The target is a winged helix-turn-helix domain-containing protein from Collinsella.

Target sequence: MHEWHLQATREAWHRASLETTYRELSDKDIEFLLAMPPDSGPSRVSEIAKRMGVASNYASQYKRRLLEDGVIGERGRGLVGFDIPAFREFLNEKAF

Starting nanobody, numbered sequentially along the chain: EVQLVESGGGLVQAGGSLRLSCVASGITYRFGYAAWYRQPPGNERDWVATIGIGNTNYADSVKGRFTVSRDNAKNTLYLQMNSLEPEDTATYYCWDSKKNIWGQGTLVTVSS

Structure prediction before any mutation:
Amino acid sequence: MHEWHLQATREAWHRASLETTYRELSDKDIEFLLAMPPDSGPSRVSEIAKRMGVASNYASQYKRRLLEDGVIGERGRGLVGFDIPAFREFLNEKAF
Amino acid sequence: EVQLVESGGGLVQAGGSLRLSCVASGITYRFGYAAWYRQPPGNERDWVATIGIGNTNYADSVKGRFTVSRDNAKNTLYLQMNSLEPEDTATYYCWDSKKNIWGQGTLVTVSS
Repeated sequence: MHEWHLQATREAWHRASLETTYRELSDKDIEFLLAMPPDSGPSRVSEIAKRMGVASNYASQYKRRLLEDGVIGERGRGLVGFDIPAFREFLNEKAF
Repeated sequence: EVQLVESGGGLVQAGGSLRLSCVASGITYRFGYAAWYRQPPGNERDWVATIGIGNTNYADSVKGRFTVSRDNAKNTLYLQMNSLEPEDTATYYCWDSKKNIWGQGTLVTVSS
């Protein structure tokens, strides 16, 4: 009983954590993340900016926020990648 | 397995128009955040256009001449190319975010 309740609570908390993260993202944050998949491996922030139609300084603002939230991580100079397991799949499920 | 298949390429005179199509093989497939890229002969693959949730974006070199659209009923992504220039000569590829997949490409040759 107690262990089952804890396990179910962990699973519900994990799902709620993904939902909470998604709800805190702006439309531009989501667009930034969705623009990442066209690159093989890590994504270059300057190319993400072009795909979004925004100036580089705006793309850097979205990058900084997403890094602070742990959604993405740095993969080298000017490169980023997803850090939350299954979040890319979650975004596609939610956005479309 | 889902595949993307581009078509509609060919030889066209400068100033002409072509419409490229990208058809997804699955009947229940819906395009997500999708894009067109092109690879000129001997060059790197360049971004052309993106169609997202509520907006479209274009590379500066094609703005005003190219239009990206989709038809979910047909599982098809389109690229309407007008006022074609010889510099538009390339193999054109579609891409979709859901599967992170590319098609085989369709060749567009624009003669002067």

All structures and changes in binding here come from computation, not measurement.

## Candidate 1

What does W95L, in the binder's CDR3, do to binding?

Prediction: Computed binding goes down. In the starting design, which is the baseline, binder Trp95 rests against the target's loop residues Pro37 and Pro38. The mutant cannot be placed reliably on the target, but leucine probably covers these prolines less well than a broad aromatic ring.

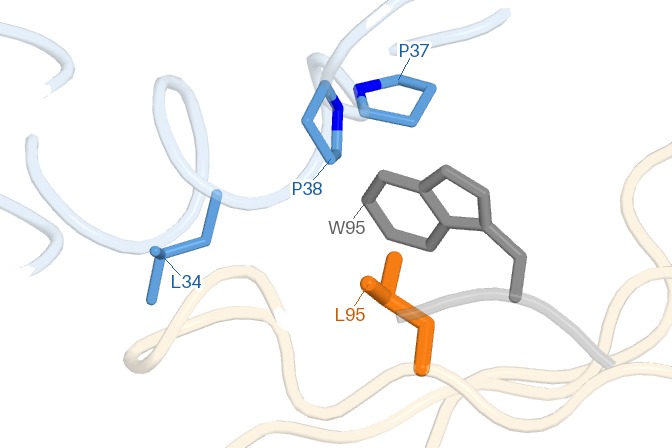
W95L beside target Leu34, Pro37 and Pro38, with the old side chain gray, the new one orange and target residues blue. Only one of the repeated predictions is pictured each time, with dashes for its possible hydrogen bonds; the text goes by what most predictions agree on, which may be fewer bonds.

## Candidate 2

How does the binder fare with I53V+N100Q, in CDR2 and CDR3?

Prediction: It is predicted to bind worse. Binder Ile53 lies against target Phe96, while binder Asn100 grazes target Pro37, Pro38 and Arg88. Shortening the first may cost hydrophobic contact and lengthening the second may crowd the target, but the new pose is uncertain and the effects cannot be separated.

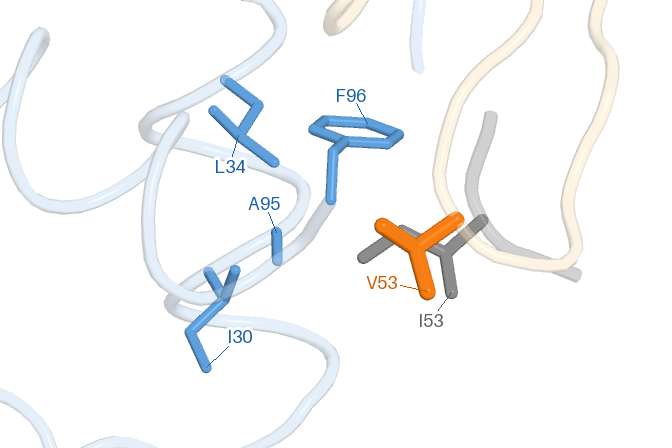
I53V near target Ile30, Leu34, Ala95 and Phe96.

## Candidate 3

What follows from G32S+Y33W+I53V, across CDR1 and CDR2?

Prediction: Predicted affinity decreases. Binder Tyr33 covers a hydrophobic patch of target Leu34, Ala35 and Phe96. That phenylalanine also meets binder Ile53 and, faintly, Gly32. Tryptophan may be too bulky for the patch, though three mutations and no dependable pose leave the cause open.

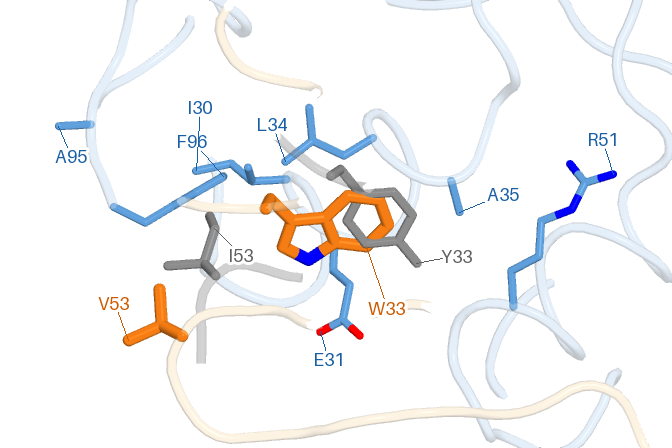
Y33W and I53V with target residues including Leu34, Ala35 and Phe96.

## Candidate 4

G32R+G52H replaces a glycine in both CDR1 and CDR2. Which way does binding move?

Prediction: Computed binding falls. Binder Gly32 only brushes target Phe96, and binder Gly52 has no consistent partner, so little direct contact is there to lose. The model finds no convincing placement with the larger side chains, and the contacts do not explain the result.

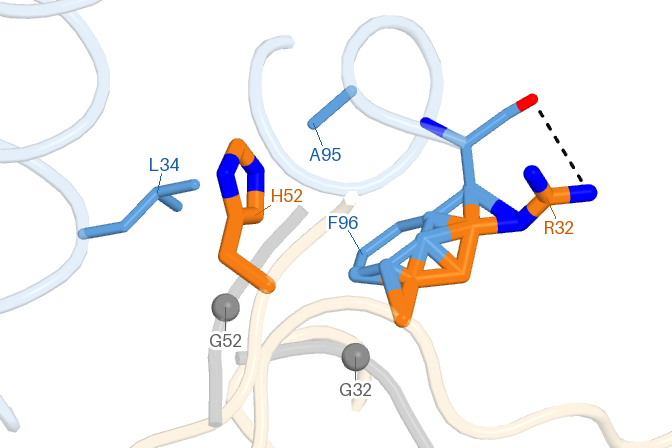
G32R and G52H beside target Leu34, Ala95 and Phe96.

## Candidate 5

What happens when Y33W+N57W puts tryptophans into CDR1 and CDR2?

Prediction: This is expected to be a weaker binder. Binder Asn57 hydrogen-bonds to the backbone of target Arg51 and Met52, and binder Tyr33 sits on target Leu34, Ala35 and Phe96. Larger rings could disrupt either site, although no reliable pose shows which.

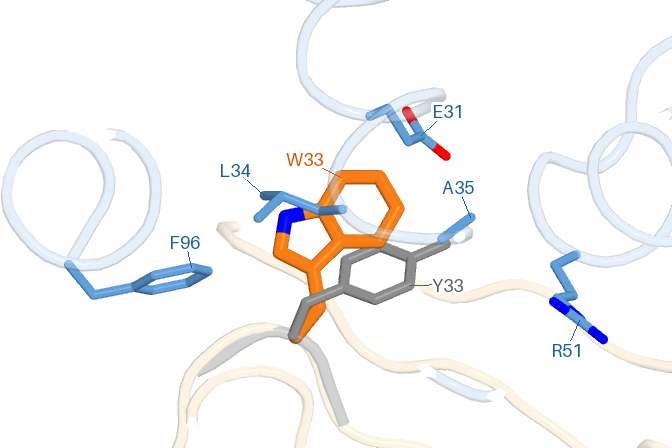
Y33W laid onto the baseline pose, near target Leu34, Ala35 and Phe96.

## Candidate 6

Does T50Q+S97T, in CDR2 and CDR3, help or hurt?

Prediction: The pair lowers predicted affinity. Binder Thr50 makes only glancing contact with target Arg51. Binder Ser97 hydrogen-bonds to target Asn92 and, through its own backbone, to target Arg88. Threonine keeps the hydroxyl, but its extra methyl may disturb that geometry. The pose is unresolved, and the glutamine could also be responsible.

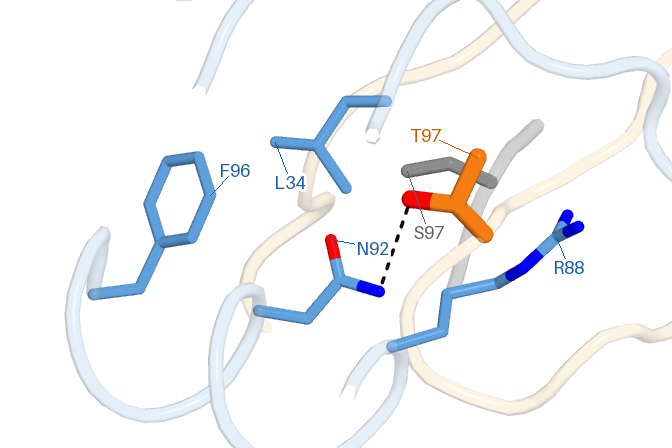
S97T among target Leu34, Arg88, Asn92 and Phe96.

## Candidate 7

How does T50R+N55H+S97P, in the same loops, compare with the baseline?

Prediction: It is predicted to bind worse. No trustworthy pose emerges, but each mutation has a plausible cost. Proline lacks the hydroxyl and backbone NH of binder Ser97, which bonds to target Arg88 and Asn92. Histidine may break the hydrogen bond from binder Asn55 to target Glu31, and the new arginine brings positive charge near target Arg51.

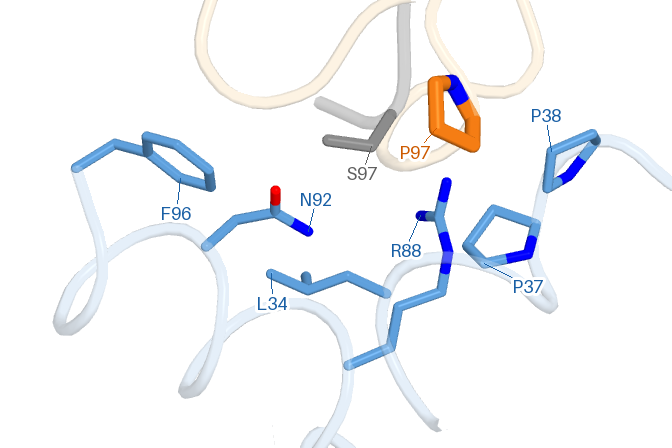
S97P overlaid on the baseline pose, with target Pro37, Arg88 and Asn92.

## Candidate 8

What is the effect of G32H alone, in CDR1?

Prediction: Computed binding goes down. Binder Gly32 has only marginal contact with target Phe96, and the histidine variant has no well-defined pose. Histidine seems a poor fit in this version of the loop, but the contacts do not say why.

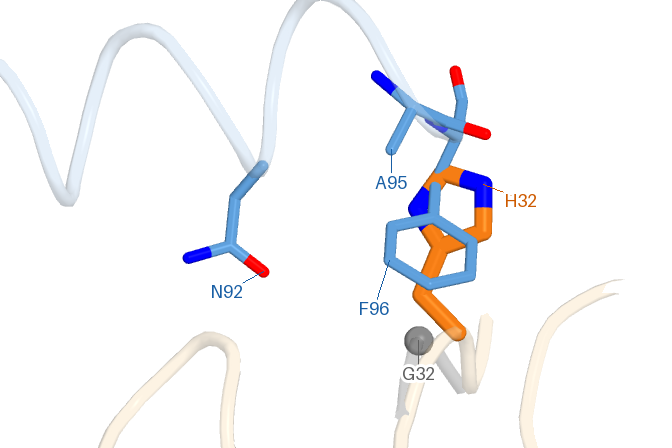
G32H laid onto the baseline pose, beside target Asn92, Ala95 and Phe96.

## Candidate 9

What if a CDR3 mutation joins that histidine, in G32H+S97D?

Prediction: A weaker binder is expected, so the starting design remains the baseline. Aspartate might seem suited to target Arg88, yet it may not preserve the bonds from binder Ser97 to that arginine and target Asn92. The pose is uncertain, and since G32H is unfavorable alone, the aspartate's share is unknown.

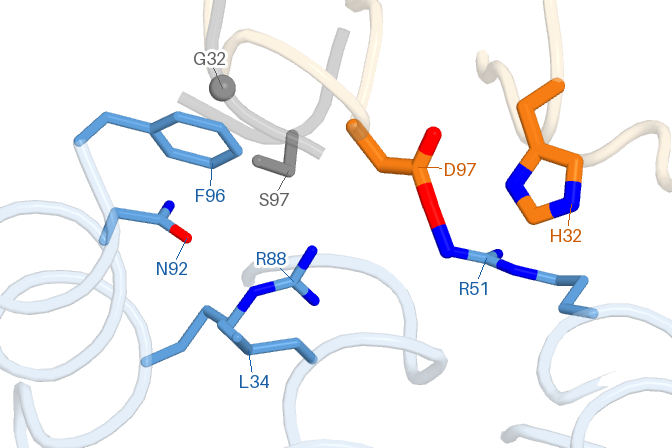
S97D and G32H with target Arg88, Asn92 and Phe96.

## Candidate 10

How does binding respond to G32R+Y33F, at neighboring CDR1 positions?

Prediction: Predicted affinity increases, and this becomes the baseline. Where glycine hardly reached target Phe96, binder Arg32 hydrogen-bonds to the backbone of target Leu91 and leans on target Ala95. Binder Phe33, lacking the tyrosine hydroxyl, keeps target Leu34 and Ala35 and exchanges Phe96 for Glu31 and Arg51.

The whole pose shifts. In the binder's framework, Tyr37 leaves target Pro38 and gains a hydrogen bond to target Glu47, while Trp47 reaches target Gly53. Binder Thr50 takes over from Asn57 in bonding to the backbone of target Arg51, and binder Ile53 leaves target Phe96. The gain may come from this reseating, and neither mutation can be credited alone.

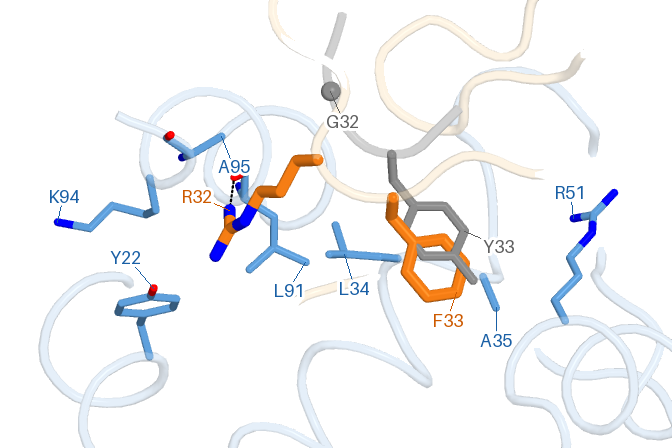
Y33F and G32R among target Leu34, Ala35, Arg51, Leu91 and Ala95.

## Candidate 11

What comes of R32N+I53V+S97D, one mutation in each CDR?

Prediction: Computed binding drops sharply. Binder Ile53 now lies along target Ile30, Glu31 and Leu34, and binder Ser97 bonds to target Arg88 and the Leu34 backbone. Both sites may suffer, and asparagine may be too short to reach target Leu91 as binder Arg32 does. No reliable pose distinguishes these possibilities.

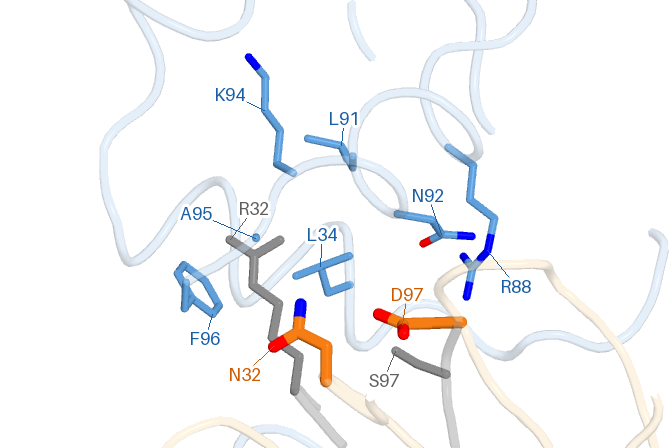
S97D and R32N near target Leu34, Arg88, Leu91 and Ala95.

## Candidate 12

Is F33W+S97K, in CDR1 and CDR3, likely to strengthen or weaken binding?

Prediction: It is expected to be a much weaker binder. Binder Phe33 fits against target Glu31, Leu34, Ala35 and Arg51, where tryptophan may lack room. Lysine removes the hydroxyl of binder Ser97 and adds positive charge near target Arg88. Either could explain the loss, though the mutant's placement is unclear.

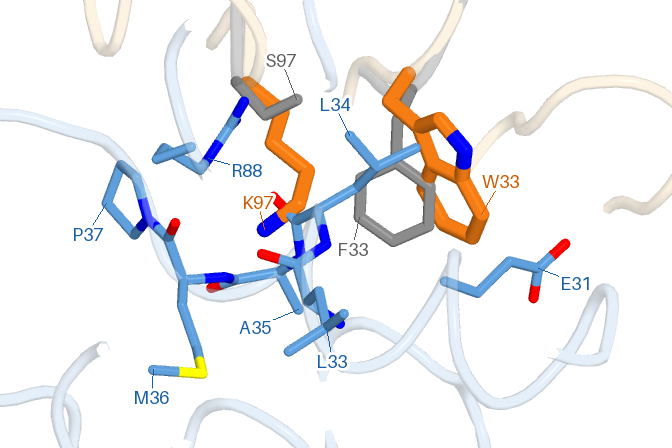
F33W and S97K overlaid on the baseline pose, with target Glu31, Leu34, Ala35 and Arg88.

## Candidate 13

What does the single CDR1 mutation R32Y do?

Prediction: The design is predicted to bind better and becomes the baseline. Binder Tyr32 gives up arginine's hydrogen bond to the target's Leu91 backbone, keeps contact with target Ala95, and adds Leu34 and Phe96. Laying an aromatic ring on this hydrophobic patch appears to outweigh the lost bond.

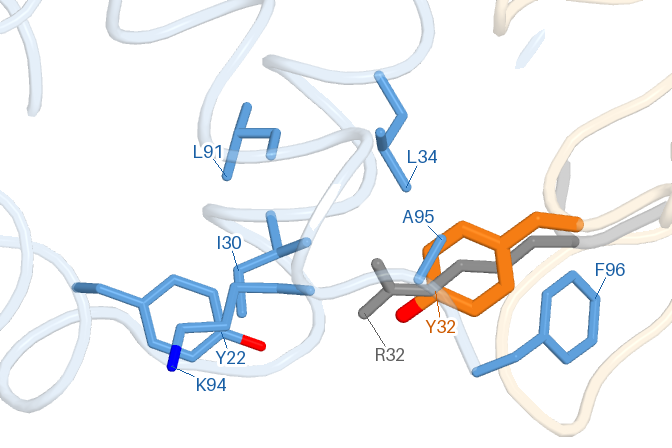
R32Y beside target Leu34, Leu91, Ala95 and Phe96.

## Candidate 14

Where does Y32R+G52H+G54D, in CDR1 and CDR2, take binding?

Prediction: Computed binding goes up, and all three mutations enter the baseline. The restored binder Arg32 touches target Leu34 and Phe96 but lacks tyrosine's contact with Ala95. Binder His52 settles against target Glu31 and Leu34, where glycine only skimmed Glu31. Binder position 54 has no steady partner before or after. Elsewhere, binder Tyr37 gains packing against target Glu47, and binder Ile53 lets go of target Ile30 and Glu31.

Only positions 52 and 54 distinguish this design from candidate 10, so the gain over that design belongs to the pair, plausibly through the histidine's packing. G32R+G52H is unfavorable in the starting design, which suggests that these residues depend on their neighbors.

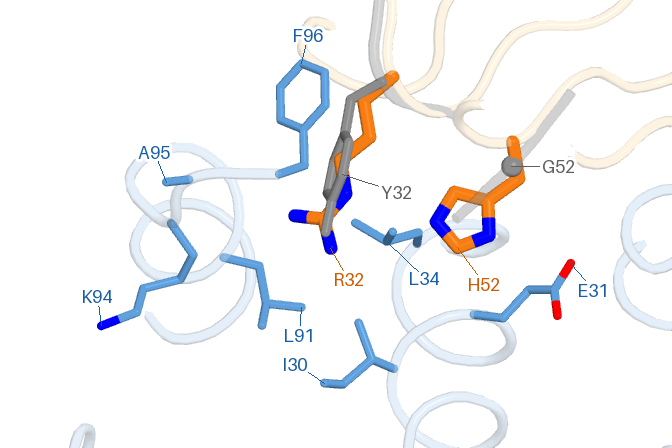
Y32R and G52H with target Glu31, Leu34 and Phe96.

## Candidate 15

How does the binder do with R32G+S97N, in CDR1 and CDR3?

Prediction: Predicted affinity decreases steeply. Glycine has no side chain to replace binder Arg32 against target Leu34 and Phe96. Asparagine may not fit where binder Ser97 bonds to target Arg88 and the Leu34 backbone. The variant has no dependable pose, and either mutation could account for the loss.

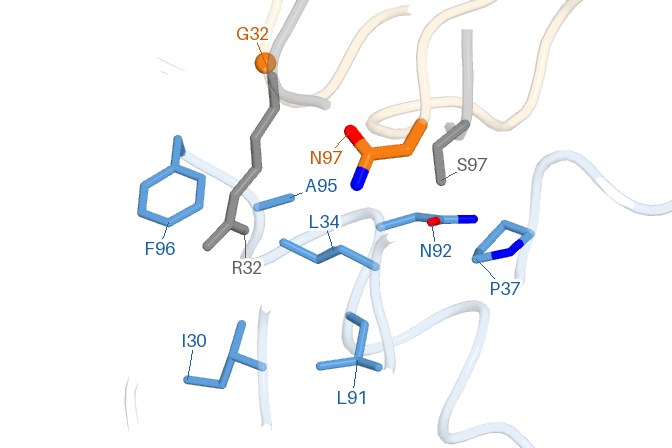
S97N and R32G near target Leu34, Pro37, Asn92 and Phe96.

## Candidate 16

What happens with F33P, in CDR1?

Prediction: The mutant is predicted to bind far worse. Binder Phe33 bridges target Glu31, Leu34, Ala35 and Arg51. Proline probably cannot span that surface and may also bend the loop, although the new arrangement cannot be modelled with confidence.

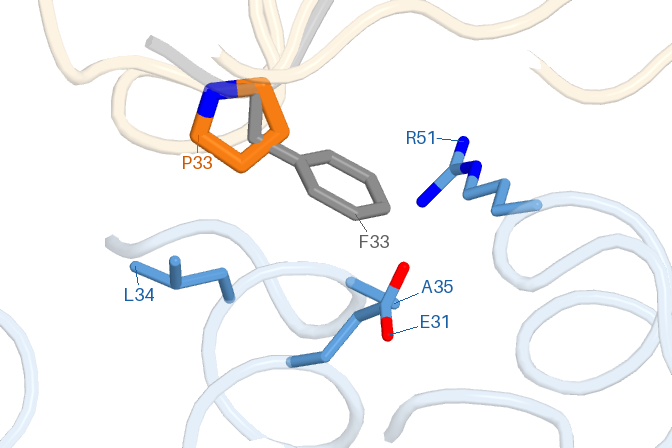
F33P laid onto the baseline pose, beside target Glu31, Leu34, Ala35 and Arg51.

## Candidate 17

R30Y+T50Y places tyrosines in CDR1 and CDR2. What is the result?

Prediction: Computed binding goes down greatly, and the baseline stands. Binder Arg30 rests on target Phe96, while binder Thr50 lies against target Arg51 and hydrogen-bonds to its backbone. A large ring may not fit in threonine's place, but the pose is uncertain and R30Y may contribute too.

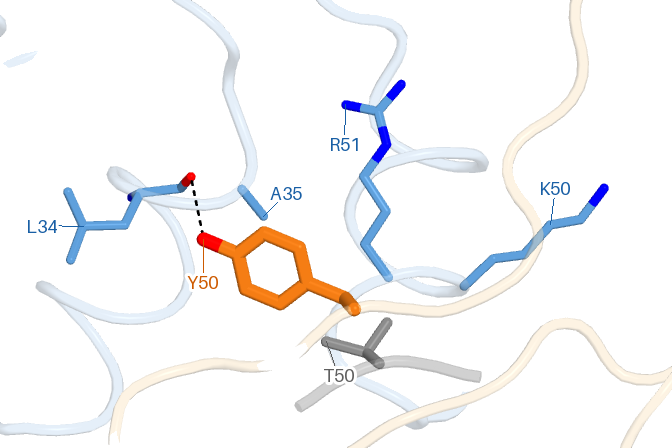
T50Y near target Leu34, Ala35, Lys50 and Arg51.

## What the predictions favor

The best design is candidate 14, which carries G32R+Y33F+G52H+G54D and is predicted to bind far better than the start, with a confidently modelled interface.

Final sequence: EVQLVESGGGLVQAGGSLRLSCVASGITYRFRFAAWYRQPPGNERDWVATIHIDNTNYADSVKGRFTVSRDNAKNTLYLQMNSLEPEDTATYYCWDSKKNIWGQGTLVTVSS

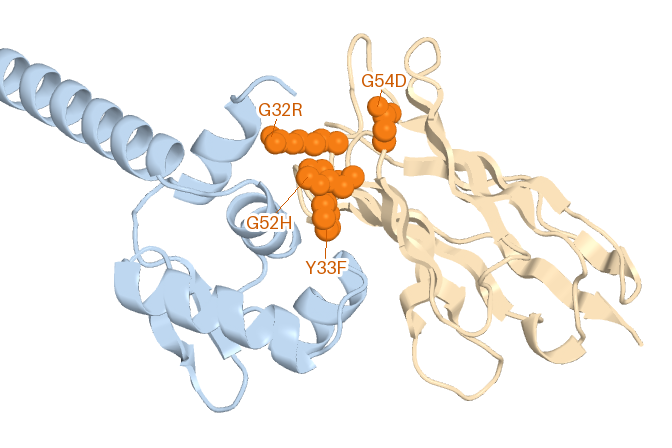
The whole final complex, with the target pale blue, the binder pale orange and side chains that differ from the start as orange spheres.

The predictions favor covering the target's hydrophobic surface around Leu34, Ala35 and Phe96. On the binder, that means phenylalanine at 33 together with arginine or tyrosine at 32, tyrosine doing better in the one direct comparison. Binder His52, introduced alongside Asp54, adds contact with target Glu31 and Leu34, while binder Arg30 and Ile53 meet target Phe96.

Around that patch, the modelled interface relies on aromatic and small polar side chains. Binder Trp95 covers target Pro37 and Arg51, and the framework's Tyr37 and Trp47 engage the target stretch from Glu47 to Gly53. Binder Thr50, Asn57 and Ser97 hydrogen-bond to the target's backbone, with the serine also holding target Arg88, and binder Lys98 contacts target Asn92.

Single mutations argue against leucine at binder position 95, proline at 33 and, in the starting design, histidine at 32. The predictions also disfavor tryptophan at 33, valine at 53, larger residues at 50 and every tested replacement of Ser97, though that evidence comes only from combined mutations.